Side-chain recognition between a minibinder and a MEDS domain

The starting design is a helical minibinder of 63 residues, set against a MEDS domain-containing protein from Planococcus.

Target sequence: MNQKMSDFTESLRVLDYAHILYLSEQADLYIENAVTYILNGIRNGDRVLFVENPRIYPQIHKKLQQLLSAEELGLIHYVNNFDFYWRKGNFHPDAILEYFESILGAFAADGRQCRTWGHIEWASQQDIDHKIIEYETEVDRSMPQRKSISVCAYDAPRVSDSLRERLMLCHGYLMEDSSVSAISFLDERKARN

Starting binder: MTLEELLKKFEEIRKEHPEVLKKLEDPVNEEYFLNAYEQYKSIGFGDDEFFDHFIEHLYKKAK

This is the structural model for those sequences.
């Protein structure tokens, strides 16, 4: 387990909200980081929304089965990331946000805090950067009120420098495979938008 | 697989599983199927593995 990542996920227990951008490069580290994040959330008593593709999900789930009881596993709500991000047959921010809200609303009924791990997917859709940013900006805007903690994970090779810069402007933390840091200019970030 | 082969396969799936498609809230058309294929190939699925998974996925959505 990455010690910096373990220390960061432990620190999430005292945050009111966090919007975390994860630019992932190595699959084995991605899996370790997702397991650490989810495990920490469950052991803190949170519900976890886990949005992940069906190739990676079984690998993470298998590790979590070795670490969690059946009752604890029941606090994890898995959604296929194609279903989550492509509900209407395209990457449509309003449709995604509506679905996200419906899931979080159901979680709130039991009084638990929610954490989200979302592996962003837009398939082969072209000219998508502005829609991705529209989505992430609205997620970021809603977090203080919702008091939610979310990791938005991207495959770094699919993220252009331009998209990366814009994503940095709508997240409070940057996570990479072996590091995490606060994005230093949150007020400047919002002024630039 | 070629586009023509994929569309023929989608028609086979529609013919073999008509009841599940009727229960879906959102339409599953050729564009949906083709985009799902590309997404699943991008994460390492083989063709037959995708078809089996896609059919199972439809039944999950229909519940």

The binder's third helix lies across the target's Phe82, Trp86 and Pro54, while the following loop and fourth helix meet the target's Pro54, Arg55 and Asp83. All structures and outcomes here come from computation, with nothing measured in an assay. Each candidate is built from the incumbent, the best design so far, and compared with it.

Consider first Y32R+E38W. Predicted affinity falls sharply, and the model cannot place the binder reliably. The candidate gives up binder Tyr32's ring against target Phe82 and binder Glu38's hydrogen bond to target Ser124; either loss could matter.

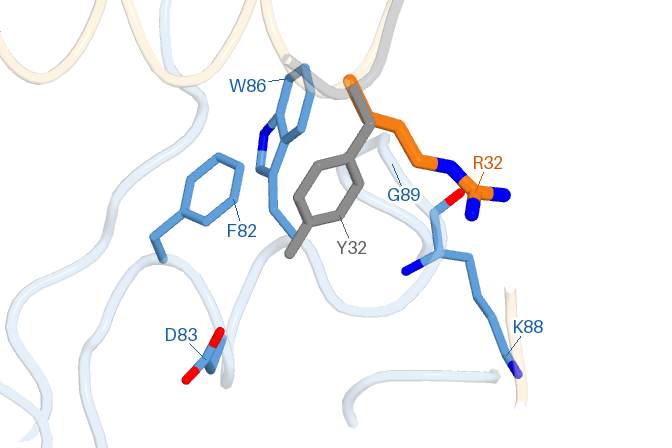
Y32R laid onto the earlier pose near target Phe82, Trp86 and Lys88, with the old side chain gray, the new one orange and target residues blue. Here and below, any dashes link polar atoms that lie close in one sampled model; some don't hold up in repeat predictions, and the text doesn't count them.

V20T+H53F seems to leave predicted complex formation unaffected. Binder position 20 has no lasting target contact, and Phe53 rests on target Pro54 much as histidine does. The incumbent stays.

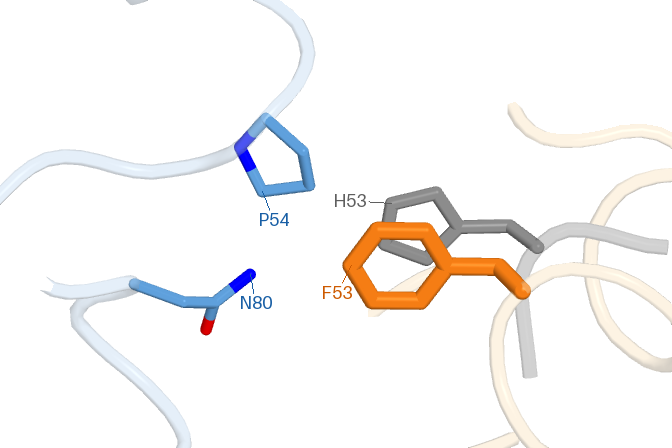
H53F beside target Pro54 and Asn80.

V20T+Q39F is expected to strengthen the complex greatly. Binder Gln39 touches target Phe82 and Glu121; phenylalanine keeps these and adds Asn81, Trp86 and Trp122. A flat, nonpolar ring plausibly suits this aromatic pocket better than an amide. Since V20T accompanied no gain before, Q39F is the likely cause. Both mutations are carried forward.

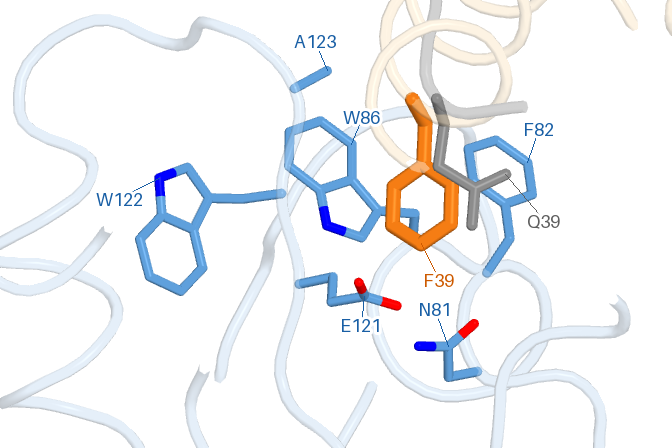
Q39F among target Asn81, Phe82, Trp86, Glu121 and Trp122.

The D26E+Y40T+E49Y candidate is predicted to bind far less strongly, and its placement is uncertain. In the incumbent, binder Tyr40 lies against target Pro54 and Phe82 and hydrogen-bonds to Asn80, a span too long for threonine. Binder Glu49 forms a salt bridge with target Arg55, which tyrosine cannot. Binder Asp26 only grazes target Lys88, so the other changes seem likelier causes.

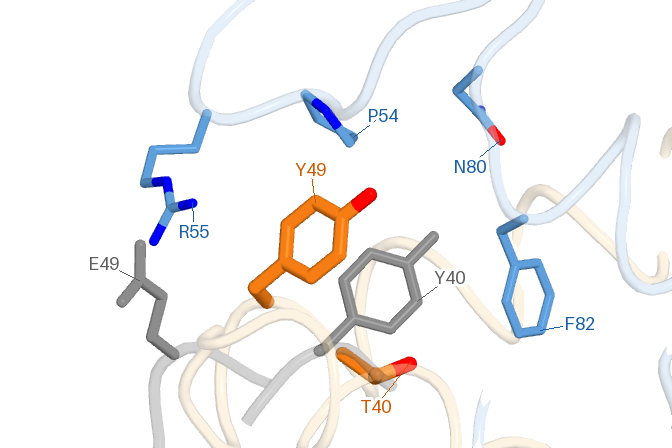
Y40T and E49Y with target Pro54, Arg55, Asn80 and Phe82.

With Y32E+N35T, computed affinity drops. Binder Tyr32 covers target Phe82, Lys88 and Gly89, whereas glutamate retains only Lys88. Binder Thr35 still meets target Trp86 but lacks asparagine's hydrogen bond to the Gly89 backbone. Placing an acid near the lysine apparently does not repay these losses.

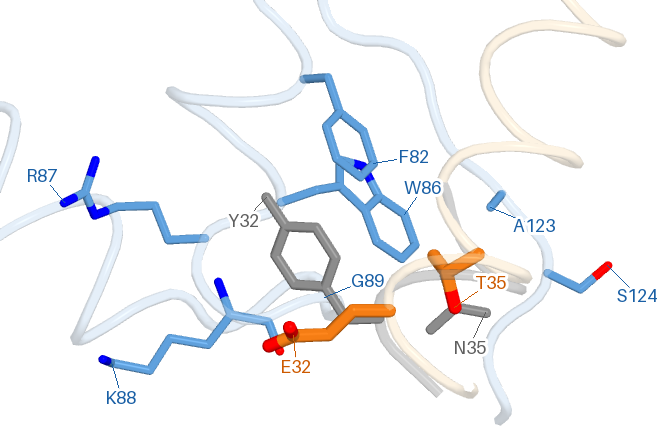
N35T and Y32E near target Phe82, Trp86, Lys88 and Gly89.

P18G+F45Y appears to make little difference to the modelled complex. Binder position 18 makes no steady contact, and Tyr45 lies against target Pro54 and Arg55 just as phenylalanine does. Neither mutation is kept.

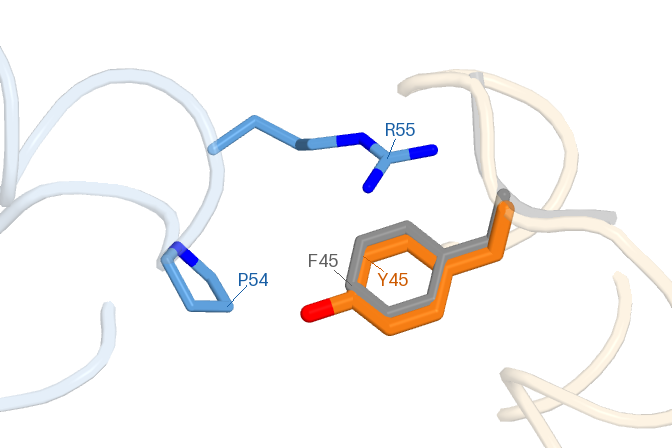
F45Y beside target Pro54 and Arg55.

Y32F+F39Y+I43V is expected to weaken the complex severely. Binder Tyr39 hydrogen-bonds to target Asn81 and still touches Glu121, but leaves Phe82, Trp86 and Trp122, perhaps because its hydroxyl repositions the ring. Binder Phe32 loses target Lys88, and the shorter Val43 loses target Pro54. Each substitution looks conservative, yet each sheds packing.

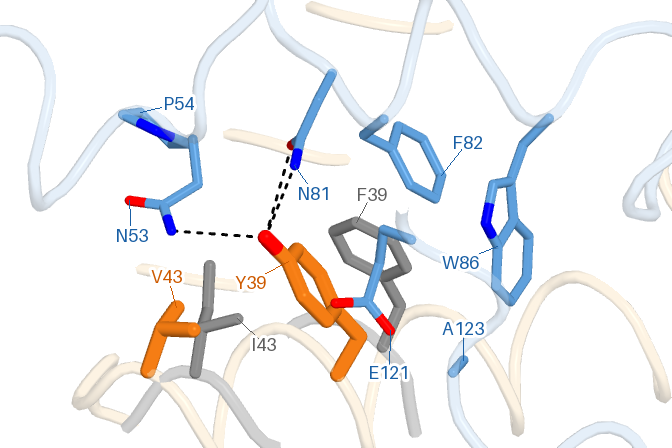
F39Y and I43V with target Asn53, Pro54, Asn81, Phe82, Trp86 and Glu121.

For A36I+E49L, modelled binding is weaker than the incumbent's. Binder Ile36 meets target Phe82, as alanine already does, while Leu49 forfeits the salt bridge to target Arg55. Added contacts elsewhere, including binder Phe39 with target Asn53 and Pro54, evidently do not compensate.

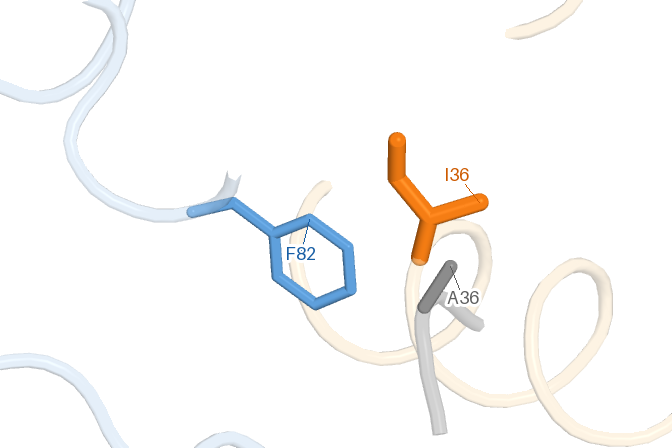
A36I against target Phe82.

Take next N35T+F39I+H57L. Predicted affinity is about the same, and the incumbent remains. Binder Ile39 holds target Phe82 and Glu121 and adds Ala123, but leaves Asn81 and both tryptophans. Binder Thr35 trades its hydrogen bond for contact with target Phe82. Binder Leu57 lies against target Asn80 and Asp83 without histidine's hydrogen bond, and binder Lys61 gains a salt bridge to Asp83. Gains and losses may cancel.

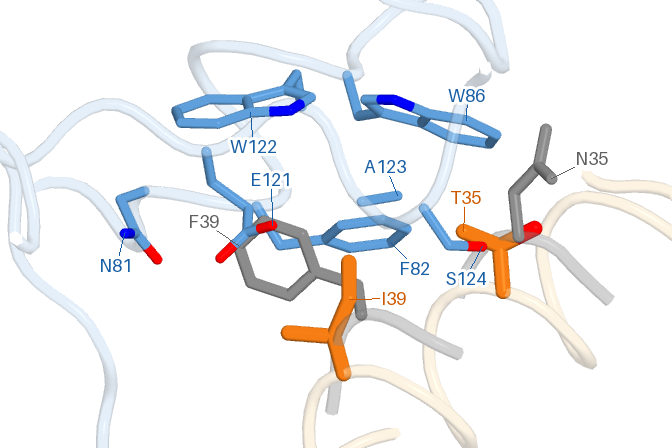
F39I and N35T near target Phe82, Trp86, Glu121, Trp122 and Ala123.

A36I+F45I+E49Q seems to disfavor the computed complex. Binder Ile36 again finds only target Phe82. Binder Ile45 loses target Pro54 and merely brushes Arg55, while the uncharged Gln49 releases that arginine. Binder His57 also loses its hydrogen bond to target Asp83. The result suggests that Arg55 prefers a neighboring ring and an opposite charge.

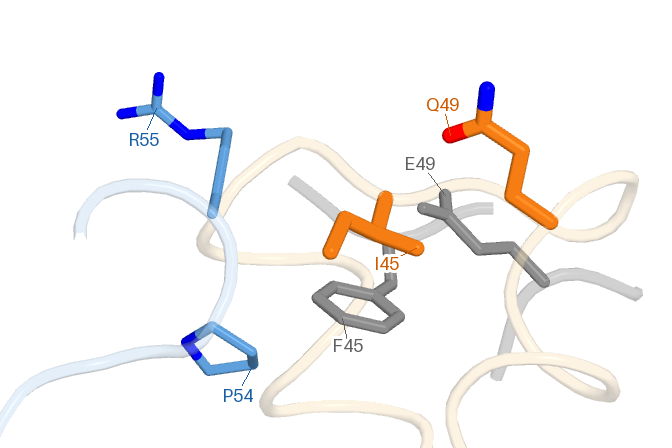
F45I and E49Q beside target Pro54 and Arg55.

E38R+F39L+E49D is predicted to weaken the complex greatly. Binder Glu38 contacts target Ala123 and hydrogen-bonds to both the side chain and backbone of Ser124; arginine, unable to accept such bonds, scarcely meets the serine. Binder Leu39 retains only target Phe82 and Glu121. Binder Asp49 preserves the charge but hardly reaches target Arg55, so length probably matters too.

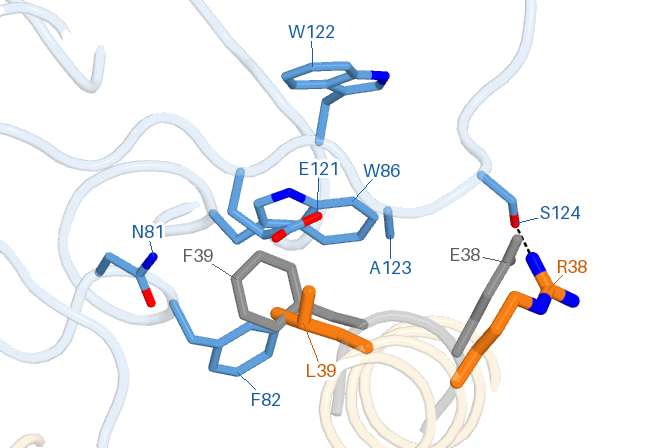
F39L and E38R near target Phe82, Trp86, Glu121, Ala123 and Ser124.

Y32P+G44A binds far less strongly in the prediction, with no dependable arrangement of the complex. Proline removes binder Tyr32's ring and may distort the third helix. Binder Gly44 hydrogen-bonds through its backbone to target Arg55, possibly in a loop conformation that alanine resists. The two effects cannot be separated.

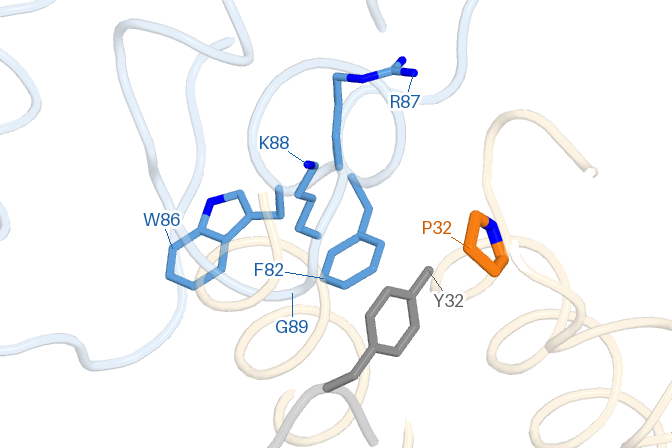
Y32P laid onto the earlier pose near target Phe82, Lys88 and Gly89.

Consider H53F+H57K. Computed affinity is essentially level, so neither mutation is retained. Binder Phe53 firms up a faint contact with target Pro54, and Lys57 replaces histidine's hydrogen bond and packing at target Asp83 with a salt bridge. One polar partner seems about as useful as the other.

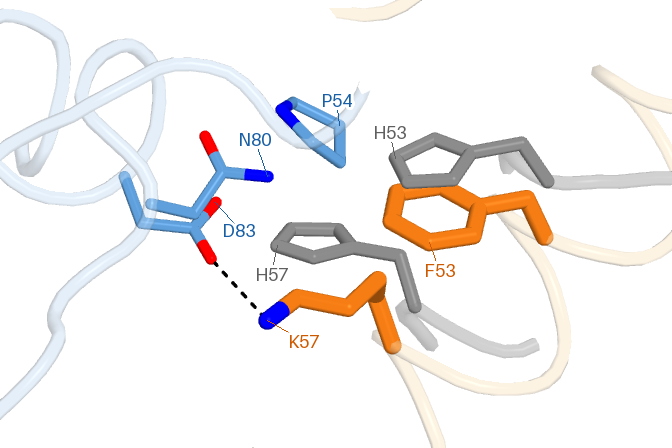
H57K and H53F with target Pro54, Asn80 and Asp83.

R14K+D26Y+H53F appears to favor the modelled complex. Where binder Asp26 only grazes target Lys88, tyrosine lies against both Arg87 and Lys88, whose long side chains suit an aromatic face. Salt bridges also appear from binder Glu25 to target Arg87 and from binder Lys61 to target Asp83. Binder Lys14 has no steady contact, and Phe53, again on target Pro54, brought no gain earlier, so D26Y is the likeliest contributor, though it is not isolated. This candidate becomes the incumbent.

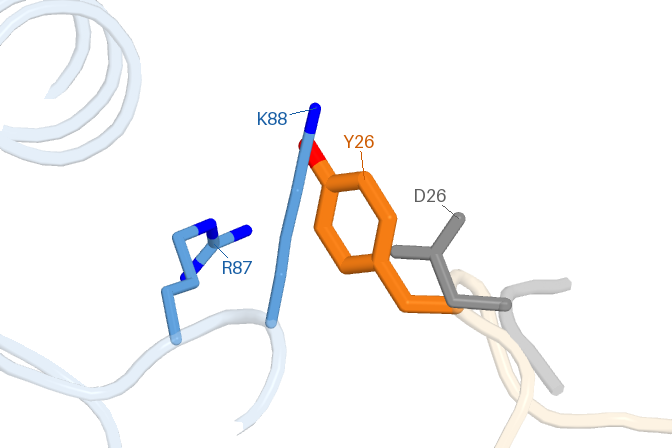
D26Y beside target Arg87 and Lys88.

N29D+H57N is expected to strengthen the complex. Binder Asn57 keeps the hydrogen bond to target Asp83 while shedding histidine's packing against Asn80 and Asp83, and binder position 29 stays clear of the target. The contacts do not explain the gain. Both mutations are carried forward.

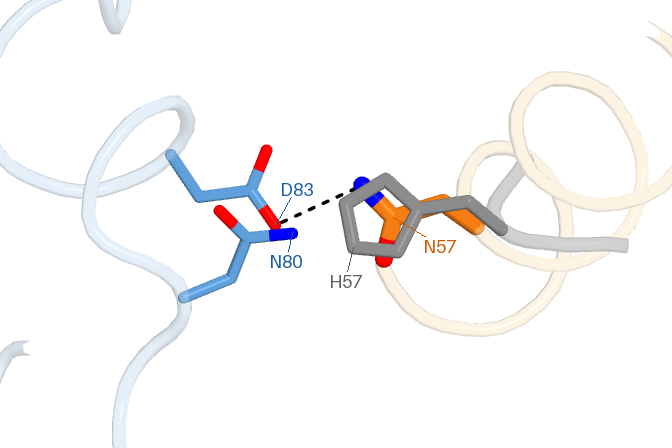
H57N near target Asn80 and Asp83.

For A36P+E38R+F39H, predicted binding is much weaker, and the binder shifts on the target. Binder His39 hydrogen-bonds to target Glu121 but abandons Phe82 and both tryptophans, and Arg38 loses the bonds to target Ser124. Binder Pro36 touches target Phe82 and Trp86 but may disturb its own helix. Binder Asn35 takes up Ser124, while binder Glu25 and Tyr26 lose target Arg87 and binder Tyr32 loses target Phe82. The incumbent stands.

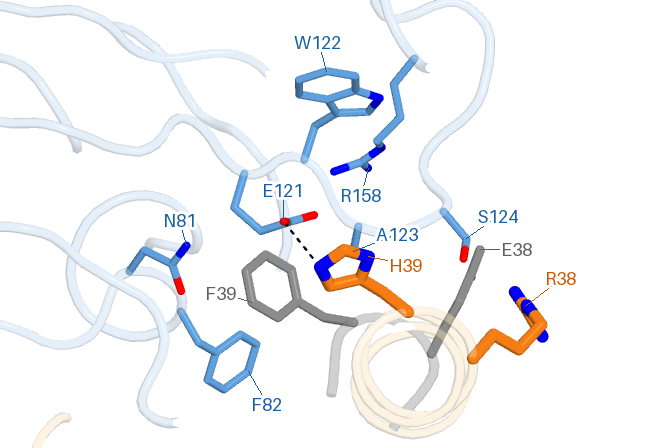
F39H and E38R near target Phe82, Glu121, Trp122, Ala123 and Ser124.

The best design overall carries R14K+V20T+D26Y+N29D+Q39F+H53F+H57N. Its interface is modelled with confidence, and it is predicted to bind far more strongly than the start.

Final binder: MTLEELLKKFEEIKKEHPETLKKLEYPVDEEYFLNAYEFYKSIGFGDDEFFDFFIENLYKKAK

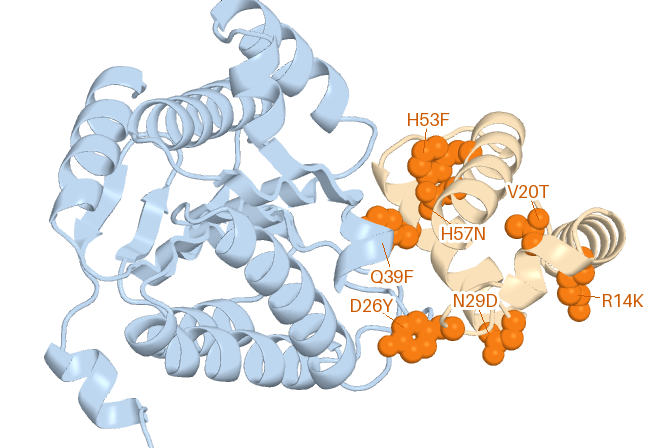
The final complex, with the target pale blue, the binder pale orange and side chains that differ from the start as orange spheres.

The predictions favor a binder that covers the target's Phe82, Trp86 and Trp122 with nonpolar surface. Phenylalanine at binder position 39 gives the clearest benefit. Isoleucine is tolerated in one combination, whereas candidates with tyrosine, histidine or leucine there fare badly. Around it, the favored binder keeps Tyr32 over target Phe82 and Lys88, a small Ala36, Tyr40 reaching target Asn80, and Ile43 against target Pro54.

At the edges, the predictions favor binder Glu38 for target Ser124, and Gly44, an aromatic ring at 45 and Glu49 for target Arg55. Tyrosine at binder position 26 suits target Arg87 and Lys88. Binder positions 53 and 57 are more permissive, with Asn57 beside target Asp83 in the best design. The changes to avoid are proline in the third helix, bulky or positive replacements for Glu38, and shortening or neutralizing Glu49, although each appears only alongside other mutations.